Q: What is the target?

A: It is a nicotinamide-nucleotide amidohydrolase family protein from an Actinomycetota bacterium, possibly a single domain of it.

Q: The target sequence is: MTEPSVATALIDSLRQSGLKLAVAESLTGGQVAAAIVDVPGASDVFLGGVVAYATAAKTGMLGLSPALLESRGAVDADVAAEMARSCAERFATSCGVSKDRVLGLSSTGVAGPASQDGKPAGTVYVAACLGESIQVLDFHFEGDRNQVREQATQSALGLAVSLLRQL

The starting 74-residue minibinder is: MLTEEERREYAERIAENFYRFTGLRVLDDPEIIEGLAKMSDERIEELFKKVKKGEPSLEAALAIFDLLLERARR

Computed backbone of the complex, before any changes:
């Protein structure tokens, strides 16, 4: 009766593909990682994640260019792409796994209620990086802060599943 | 075999499910609606059955994520 969660679908797809997963979160505050670890057997594929919430932490923890962050702000498609790429690379290196076998997944955006970086609340970018491929989706979600964060979480996971279904 | 009217109705219900799932409105996006309506009869009927009760459906939402990803790649 119950439809499998998007996180369950992601874990199953990663197993089938022989791939690992790393996440870099901002506005979602660890919710993506939490949804992943809720799935029994997630440790087969999930390497871990970073919550790079402050703009400076994106440079310090993920190596994003200060110039990029200064010019574009933290809520930006290129920032999301670099977060996904960097977390995949860093977790691959740290865990002794080929970078080509690690899917990096990222989220950044404005949960609200205030705007940020010239973007209204509900503005969200999610990105996925596998090998040389980087895909970014942008959204403008409705709802309060927690609704925006939950929608961002589901959208990051959905992007990952969709990318893997198209390999 | 579905008529064009039935296909559009099913596509709109699937798009409404995506909105309930994500908060993103795609009903006004003709490319997404057209992409849904071009699915085989079997596929779009399957997705419609999952959403017709008004409950969120992951599989229906993933069909729209597939279309969004295809567009992003162009």
């Amino acid at each position: 009766m119950t439809e499998p969660s998007v996180a369950t679908a992601l874990i199953d797809s990663l197993r089938q593909s022989g791939l690992k997963l790393a996440v870099a979160e901002s506005l979602t505050g660890g919710q993506v990682a939490a949804a992943i670890v809720d799935v029994p057997g997630a440790s087969d594929v999930f390497l871990g994640g970073v919550v790079a919430y402050a703009t400076a932490a994106k440079t310090g923890m993920l190596g994003l260019s200060p110039a990029l962050l200064e010019s574009r702000g933290a809520v930006d498609a290129d920032v999301a792409a670099e977060m996904a790429r960097s977390c995949a690379e860093r977790f691959a290196t740290s865990c002794g796994v080929s970078k080509d076998r690690v899917l990096g997944l990222s989220s950044t955006g404005v949960a609200g209620p205030a705007s940020q970086d010239g973007k209204p609340a509900g503005t969200v970018y999610v990105a996925a990086c596998l090998g040389e491929s980087i895909q970014v989706l942008d959204f403008h979600f409705e709802g309060d802060r927690n609704q925006v964060r939950e929608q961002a979480t589901q959208s990051a996971l959905g992007l990952a599943v969709s990318l893997l279904r198209q390999l | 075999m579905l008529t064009e009217e039935e296909r559009r109705e099913y596509a709109e219900r699937i798009a409404e499910n995506f909105y309930r799932f994500t908060g993103l409105r795609v009903l006004d996006d003709p490319e997404i609606i057209e992409g849904l309506a071009k699915m085989s009869d079997e596929r779009i009927e399957e997705l419609f059955k999952k959403v017709k009760k008004g409950e969120p459906s992951l599989e229906a939402a993933l069909a729209i994520f597939d279309l969004l990803l295809e567009r992003a790649r162009r």

Where do they meet?

A: The site spans the target's helix from Gln151 to Gln166, the strand and loop from Gln135 to Glu142, and its N-terminal region. The binder approaches mainly with helix 4, along with helix 1 and nearby loops. All structures and binding effects here are computed predictions, not measurements. Each step mutates the parent, meaning the best binder so far.

Q: Do S57A, E59L and R73Y together weaken the interaction?

A: Yes, the predicted interaction weakens, so the starting design stays the parent. Its Ser57 hydrogen-bonds to target Glu3, its Glu59 forms a salt bridge with target Arg165, and its Arg73 hydrogen-bonds to target Gln166. Replacing these polar partners may be the cost, but the variant cannot be placed reliably on the target, and no single mutation can be blamed.

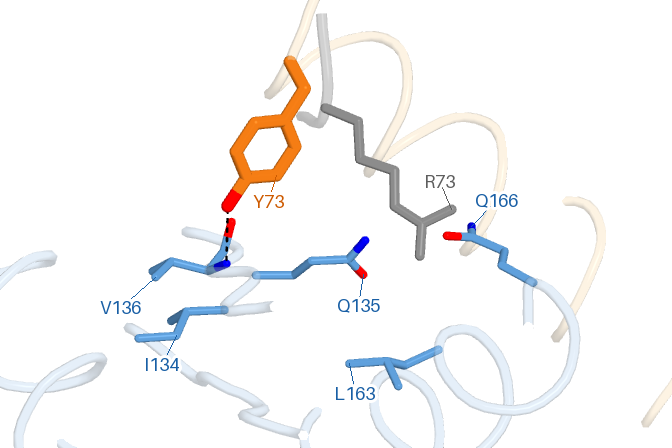
R73Y is shown with target Gln135, Leu163 and Gln166, with the old side chain gray, the new one orange and target residues blue. The close-ups each come from a single predicted structure, whose polar contacts are dashed; the description keeps to bonds found in a majority of the models.

Q: Does the D66H and R73Q variant lose or gain affinity?

A: It gains predicted affinity and becomes the parent. On binder helix 4, Gln73 lies against target Gln135 and hydrogen-bonds to Gln166, as arginine did. His66 only grazes the target, giving up aspartate's bonds to Ser162, Arg165 and Gln166. Binder Arg43 is no longer near the like-charged target Arg165, but the contacts alone do not clearly explain the gain.

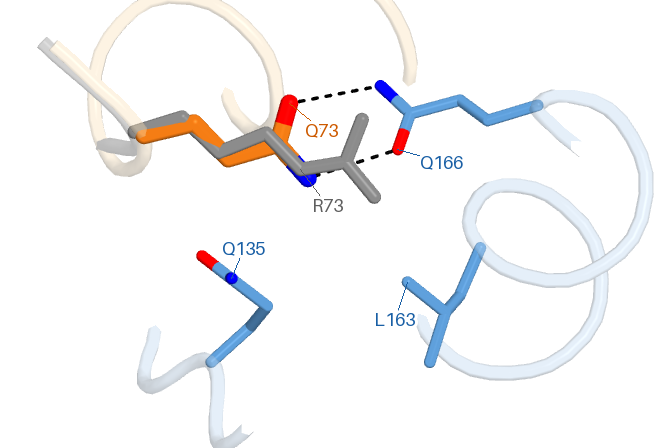
R73Q is shown with target Gln135, Leu163 and Gln166.

Q: Would H66D bind better or worse than the parent?

A: Better, by prediction, and it is carried forward. The restored Asp66 hydrogen-bonds to target Ser162 and pairs with the positive Arg165, which a mostly neutral histidine is poorly suited to do. Only R73Q now separates this design from the start, so glutamine accounts for the net gain.

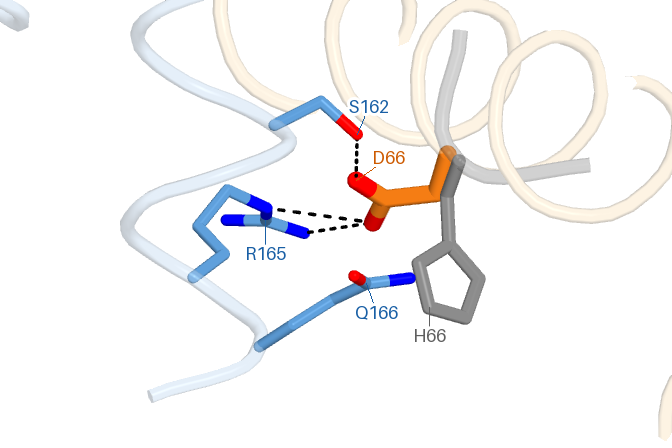
H66D is shown with target Ser162, Arg165 and Gln166.

Q: Does F21H improve complementarity at the interface?

A: No, predicted binding is about unchanged, and the parent stays. In binder helix 1, Phe21 rests against target Glu3 and Val6, whereas histidine finds no lasting partner. Hydrogen bonds from binder Tyr19 to target Glu142 and from the binder's Gly23 backbone to target Gln151 appear and may compensate.

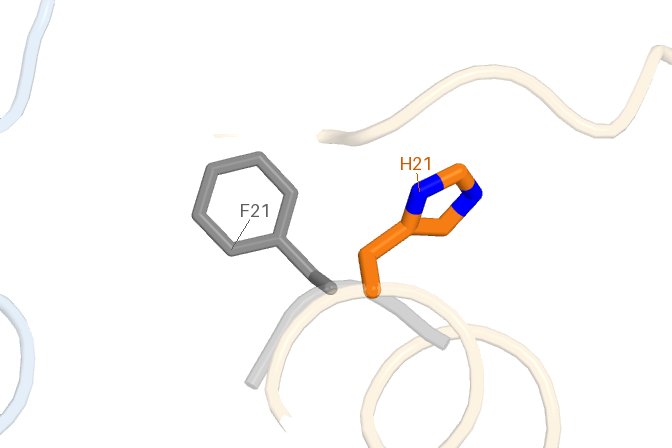
F21H is shown with the old binder laid onto the new pose and no target residue close enough to draw.

Q: Is Q73I predicted to give the better binder?

A: No, it is predicted to be far worse, so Gln73 stays. Isoleucine still touches target Gln135, but its hydrocarbon side chain cannot hydrogen-bond to target Gln166. This suggests that packing alone is not enough at this end of helix 4.

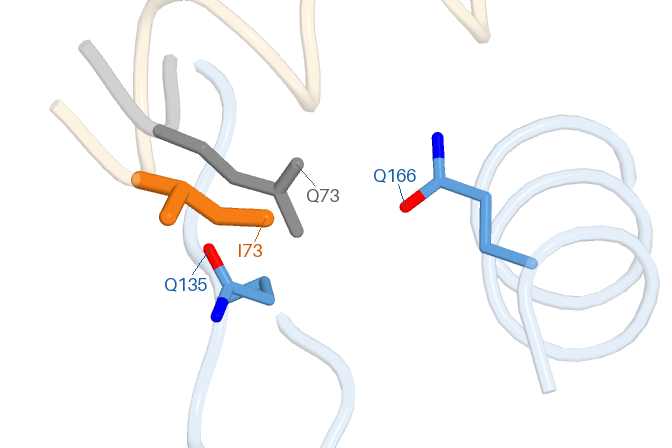
Q73I is shown with target Gln135 and Gln166.

Q: Do S57D, L58F and E59R weaken the interaction?

A: Yes, the modelled interaction weakens, and none is kept. Around the start of binder helix 4, Arg59 gains a salt bridge to target Glu3, but Asp57 puts a negative charge near that same glutamate. Phe58 reaches target Val161 while losing leucine's backbone hydrogen bond to Glu3 and its packing against Glu3 and Pro4. Repulsion or the altered fit could outweigh the new bridge.

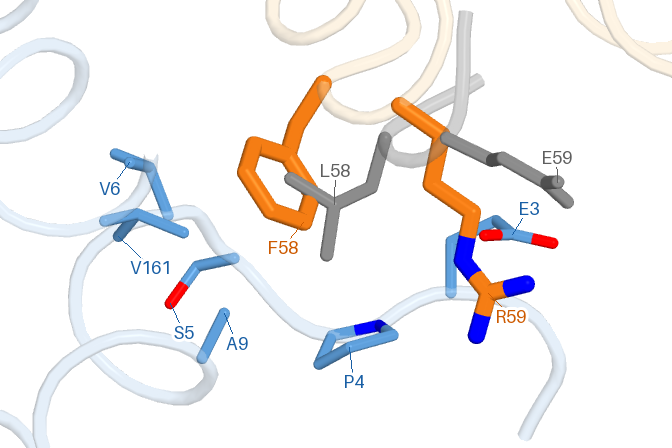
L58F and E59R are shown with target Glu3, Pro4, Val6, Ala9 and Val161.

Q: Does L24I lose or gain affinity relative to the parent?

A: It gains a great deal of predicted affinity and becomes the parent. This binder loop residue keeps its contacts with target Phe141 and Gln151 and adds Ser155. Isoleucine is leucine's size but branches closer to the backbone, so the benefit probably comes from shape. Binder Asp66 also gains a backbone hydrogen bond to target Ser162.

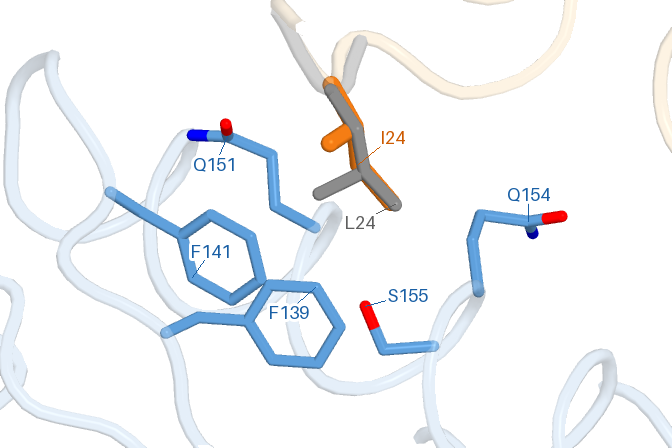
L24I is shown with target Phe139, Phe141, Gln151, Gln154 and Ser155.

Q: Would L69K bind better or worse?

A: Far worse in the prediction, so Leu69 stays. This helix 4 leucine nestles among target Gln135, Ser162, Leu163 and Gln166. Lysine hydrogen-bonds to Ser162 and Gln166 and touches target Leu159, but leaves Gln135 and Leu163. The new bonds probably cannot repay the lost packing and the cost of partly burying a charge.

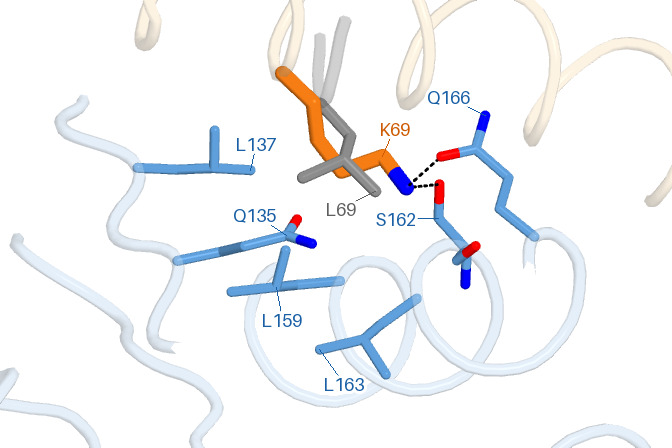
L69K is shown with target Gln135, Leu159, Ser162, Leu163 and Gln166.

Q: Do F21I, I24Y and R25N improve complementarity?

A: No, computed binding worsens sharply, and the parent stands. Binder Ile21 makes only glancing contact where phenylalanine lay against target Glu3 and Val6. Binder Tyr24 keeps target Phe141 but trades Gln151 and Ser155 for Phe139, and Asn25 loses arginine's salt bridge to target Glu142. Any of these changes could contribute.

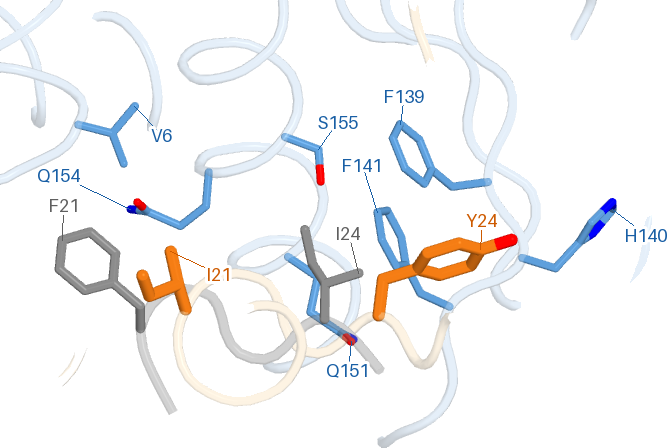
I24Y and F21I are shown with target Val6, Phe139, Phe141, Gln151 and Ser155.

Q: Is the G23Y and F65E variant predicted to be the better binder?

A: No, it is predicted to be far worse and is dropped. In the parent, loop residue Gly23 skims target Gln151, while Phe65 of helix 4 lies over target Ser155 and Gly158. The variant has no dependable bound structure, so explanations are tentative: glutamate may cover that flat patch poorly, or tyrosine may strain the loop.

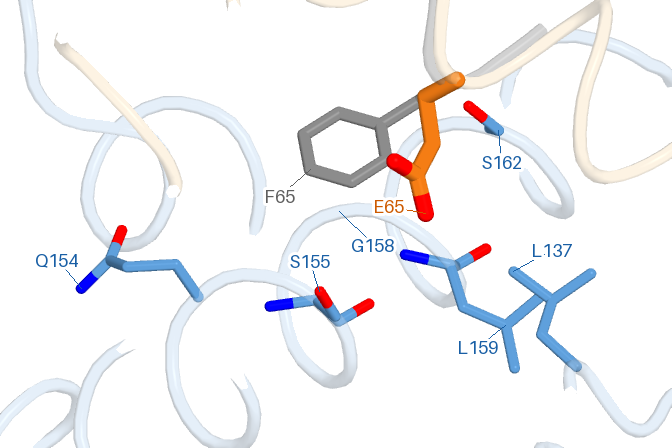
F65E is shown with target Leu137, Ser155, Gly158 and Leu159.

Q: Do L68Y, A72V and Q73R weaken the interaction?

A: Yes, it is predicted to weaken, so the parent stays. Along binder helix 4, Tyr68 keeps leucine's contacts with target Leu137 and Phe139, and Val72 meets Leu137 more fully than alanine did. Arg73 still bonds to target Gln166 but loses Gln135. That fits the earlier preference for glutamine, though the other mutations may share responsibility.

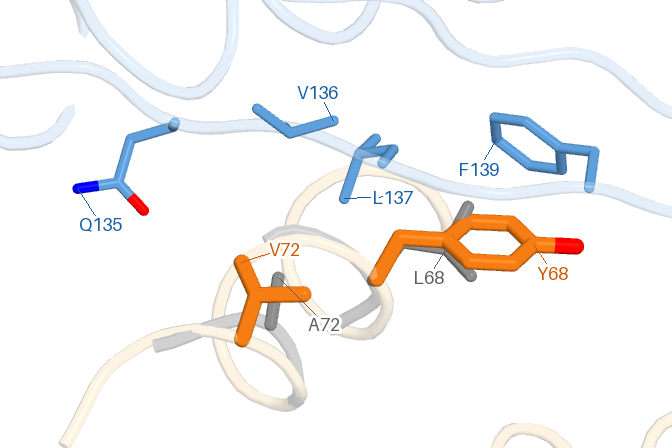
L68Y and A72V are shown with target Gln135, Val136, Leu137 and Phe139.

Q: With L58Y, L62H and L68M, is affinity lost or gained?

A: Much predicted affinity is lost, and the set is discarded. Binder Tyr58 adds contacts with target Ser5 and Ala9 but loses the backbone hydrogen bond to Glu3. His62 and Met68 keep their leucines' partners, although histidine brings a polar ring against target Val161. The salt bridge from binder Glu59 to target Arg165 also disappears. The individual effects cannot be separated.

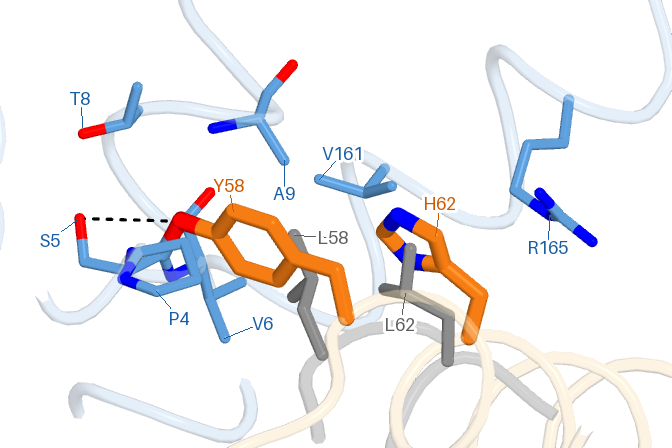
L58Y and L62H are shown with target Pro4, Ser5, Val6, Ala9, Val161 and Arg165.

Q: Would F65D with L68Q bind better or worse?

A: It is expected to bind far worse, and neither mutation is kept. Binder Phe65 covers target Ser155 and Gly158, and binder Leu68 covers target Leu137 and Phe139. No trustworthy arrangement emerges for the variant, but making both residues polar plausibly removes a water-excluding patch from the interface.

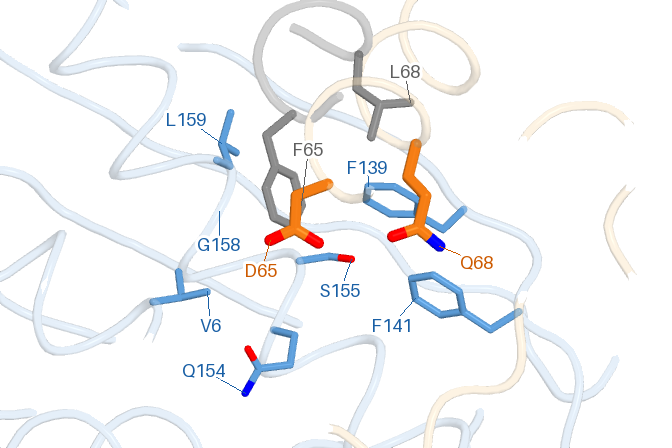
F65D and L68Q are shown with target Phe139, Ser155, Gly158 and Leu159.

Q: Does L62F improve the fit to the target?

A: No, modelled binding worsens, so Leu62 stays. Phenylalanine keeps target Val161 and Arg165 and also reaches Ala9, while binder Phe21 loses touch with target Val6. The larger ring may disturb neighboring packing, so an added contact need not be a benefit.

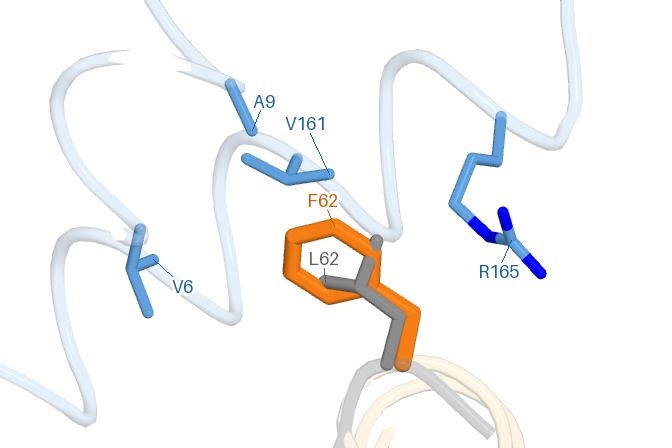
L62F is shown with target Val6, Ala9, Val161 and Arg165.

Q: Is Q73G predicted to make a better binder?

A: No, the prediction is far worse, and the parent is retained. Without a side chain, this position loses its hydrogen bond to target Gln166 and most of its contact with Gln135. Glycine may also loosen the helix, but the missing hydrogen bond is a loss it shares with isoleucine.

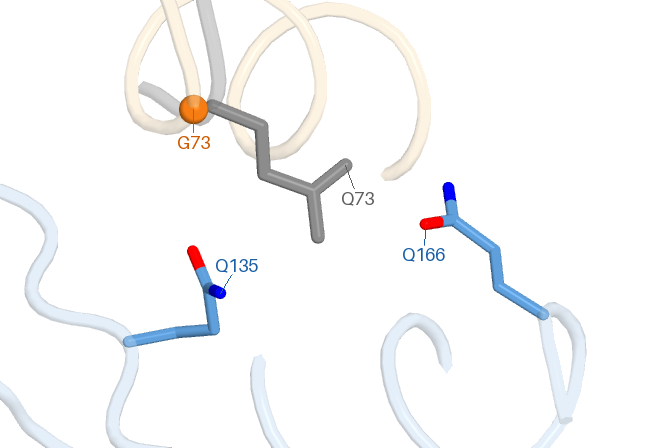
Q73G is shown with target Gln135 and Gln166.

Q: Do S57N, I64V and L68M weaken the interaction?

A: No, the predicted interaction tightens, and all three enter the parent. Like the residues they replace, binder Asn57 only brushes target Glu3, Val64 has no consistent target contact, and Met68 rests on target Leu137 and Phe139. Flexible methionine might settle better there, but the contacts do not explain the gain or single out a mutation.

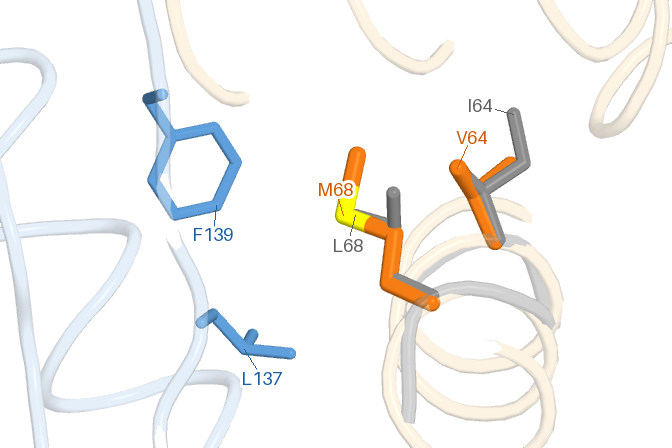
L68M and I64V are shown with target Leu137 and Phe139.

Q: Does L58N lose or gain affinity?

A: It loses predicted affinity heavily, so Leu58 stays. Asparagine hydrogen-bonds to the backbone of target Pro4 and Ser5, but gives up leucine's packing against Glu3, Pro4 and Val6 and its backbone bond to Glu3. Binder Phe21 also loses target Glu3 and Val6, suggesting that a small nonpolar cluster comes apart.

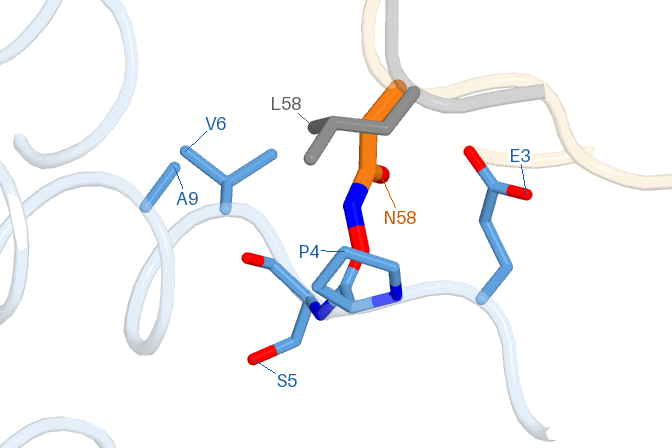
L58N is shown with target Glu3, Pro4, Ser5, Val6 and Ala9.

Q: Which design is best overall?

A: The one carrying L24I, S57N, I64V, L68M and R73Q. It is predicted to bind far better than the start, with a confidently modelled interface.

Its sequence is: MLTEEERREYAERIAENFYRFTGIRVLDDPEIIEGLAKMSDERIEELFKKVKKGEPNLEAALAVFDLMLERAQR

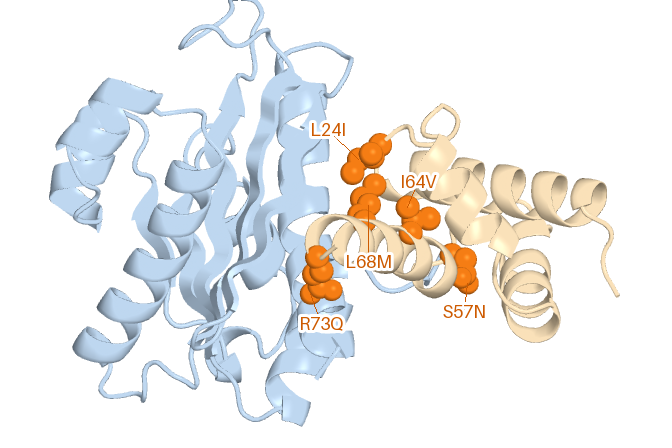
The whole final complex is shown with the target pale blue, the binder pale orange and side chains that differ from the start as orange spheres.

Q: What does this target want from a binder?

A: The predictions favor a nonpolar face on binder helix 4: Leu58 against target Pro4 and Val6, Leu62 against Val161, Phe65 over Ser155 and Gly158, Met68 or leucine against Leu137 and Phe139, and Leu69 against Leu163. The evidence for positions 65 and 68 comes only from combined mutations. In the binder's loop, they strongly favor Ile24 over leucine beside target Phe141 and Gln151.

They also favor specific polar partners: binder Asp66 for target Ser162 and Arg165, and binder Gln73 for target Gln135 and Gln166. Binder position 21 tolerates histidine as well as phenylalanine.

They disfavor polar or charged replacements on the nonpolar face, even ones that add hydrogen bonds, along with aromatic rings at binder position 62 and possibly 58. At binder position 73, they argue against arginine and strongly against isoleucine or glycine, neither of which keeps the hydrogen bond to target Gln166.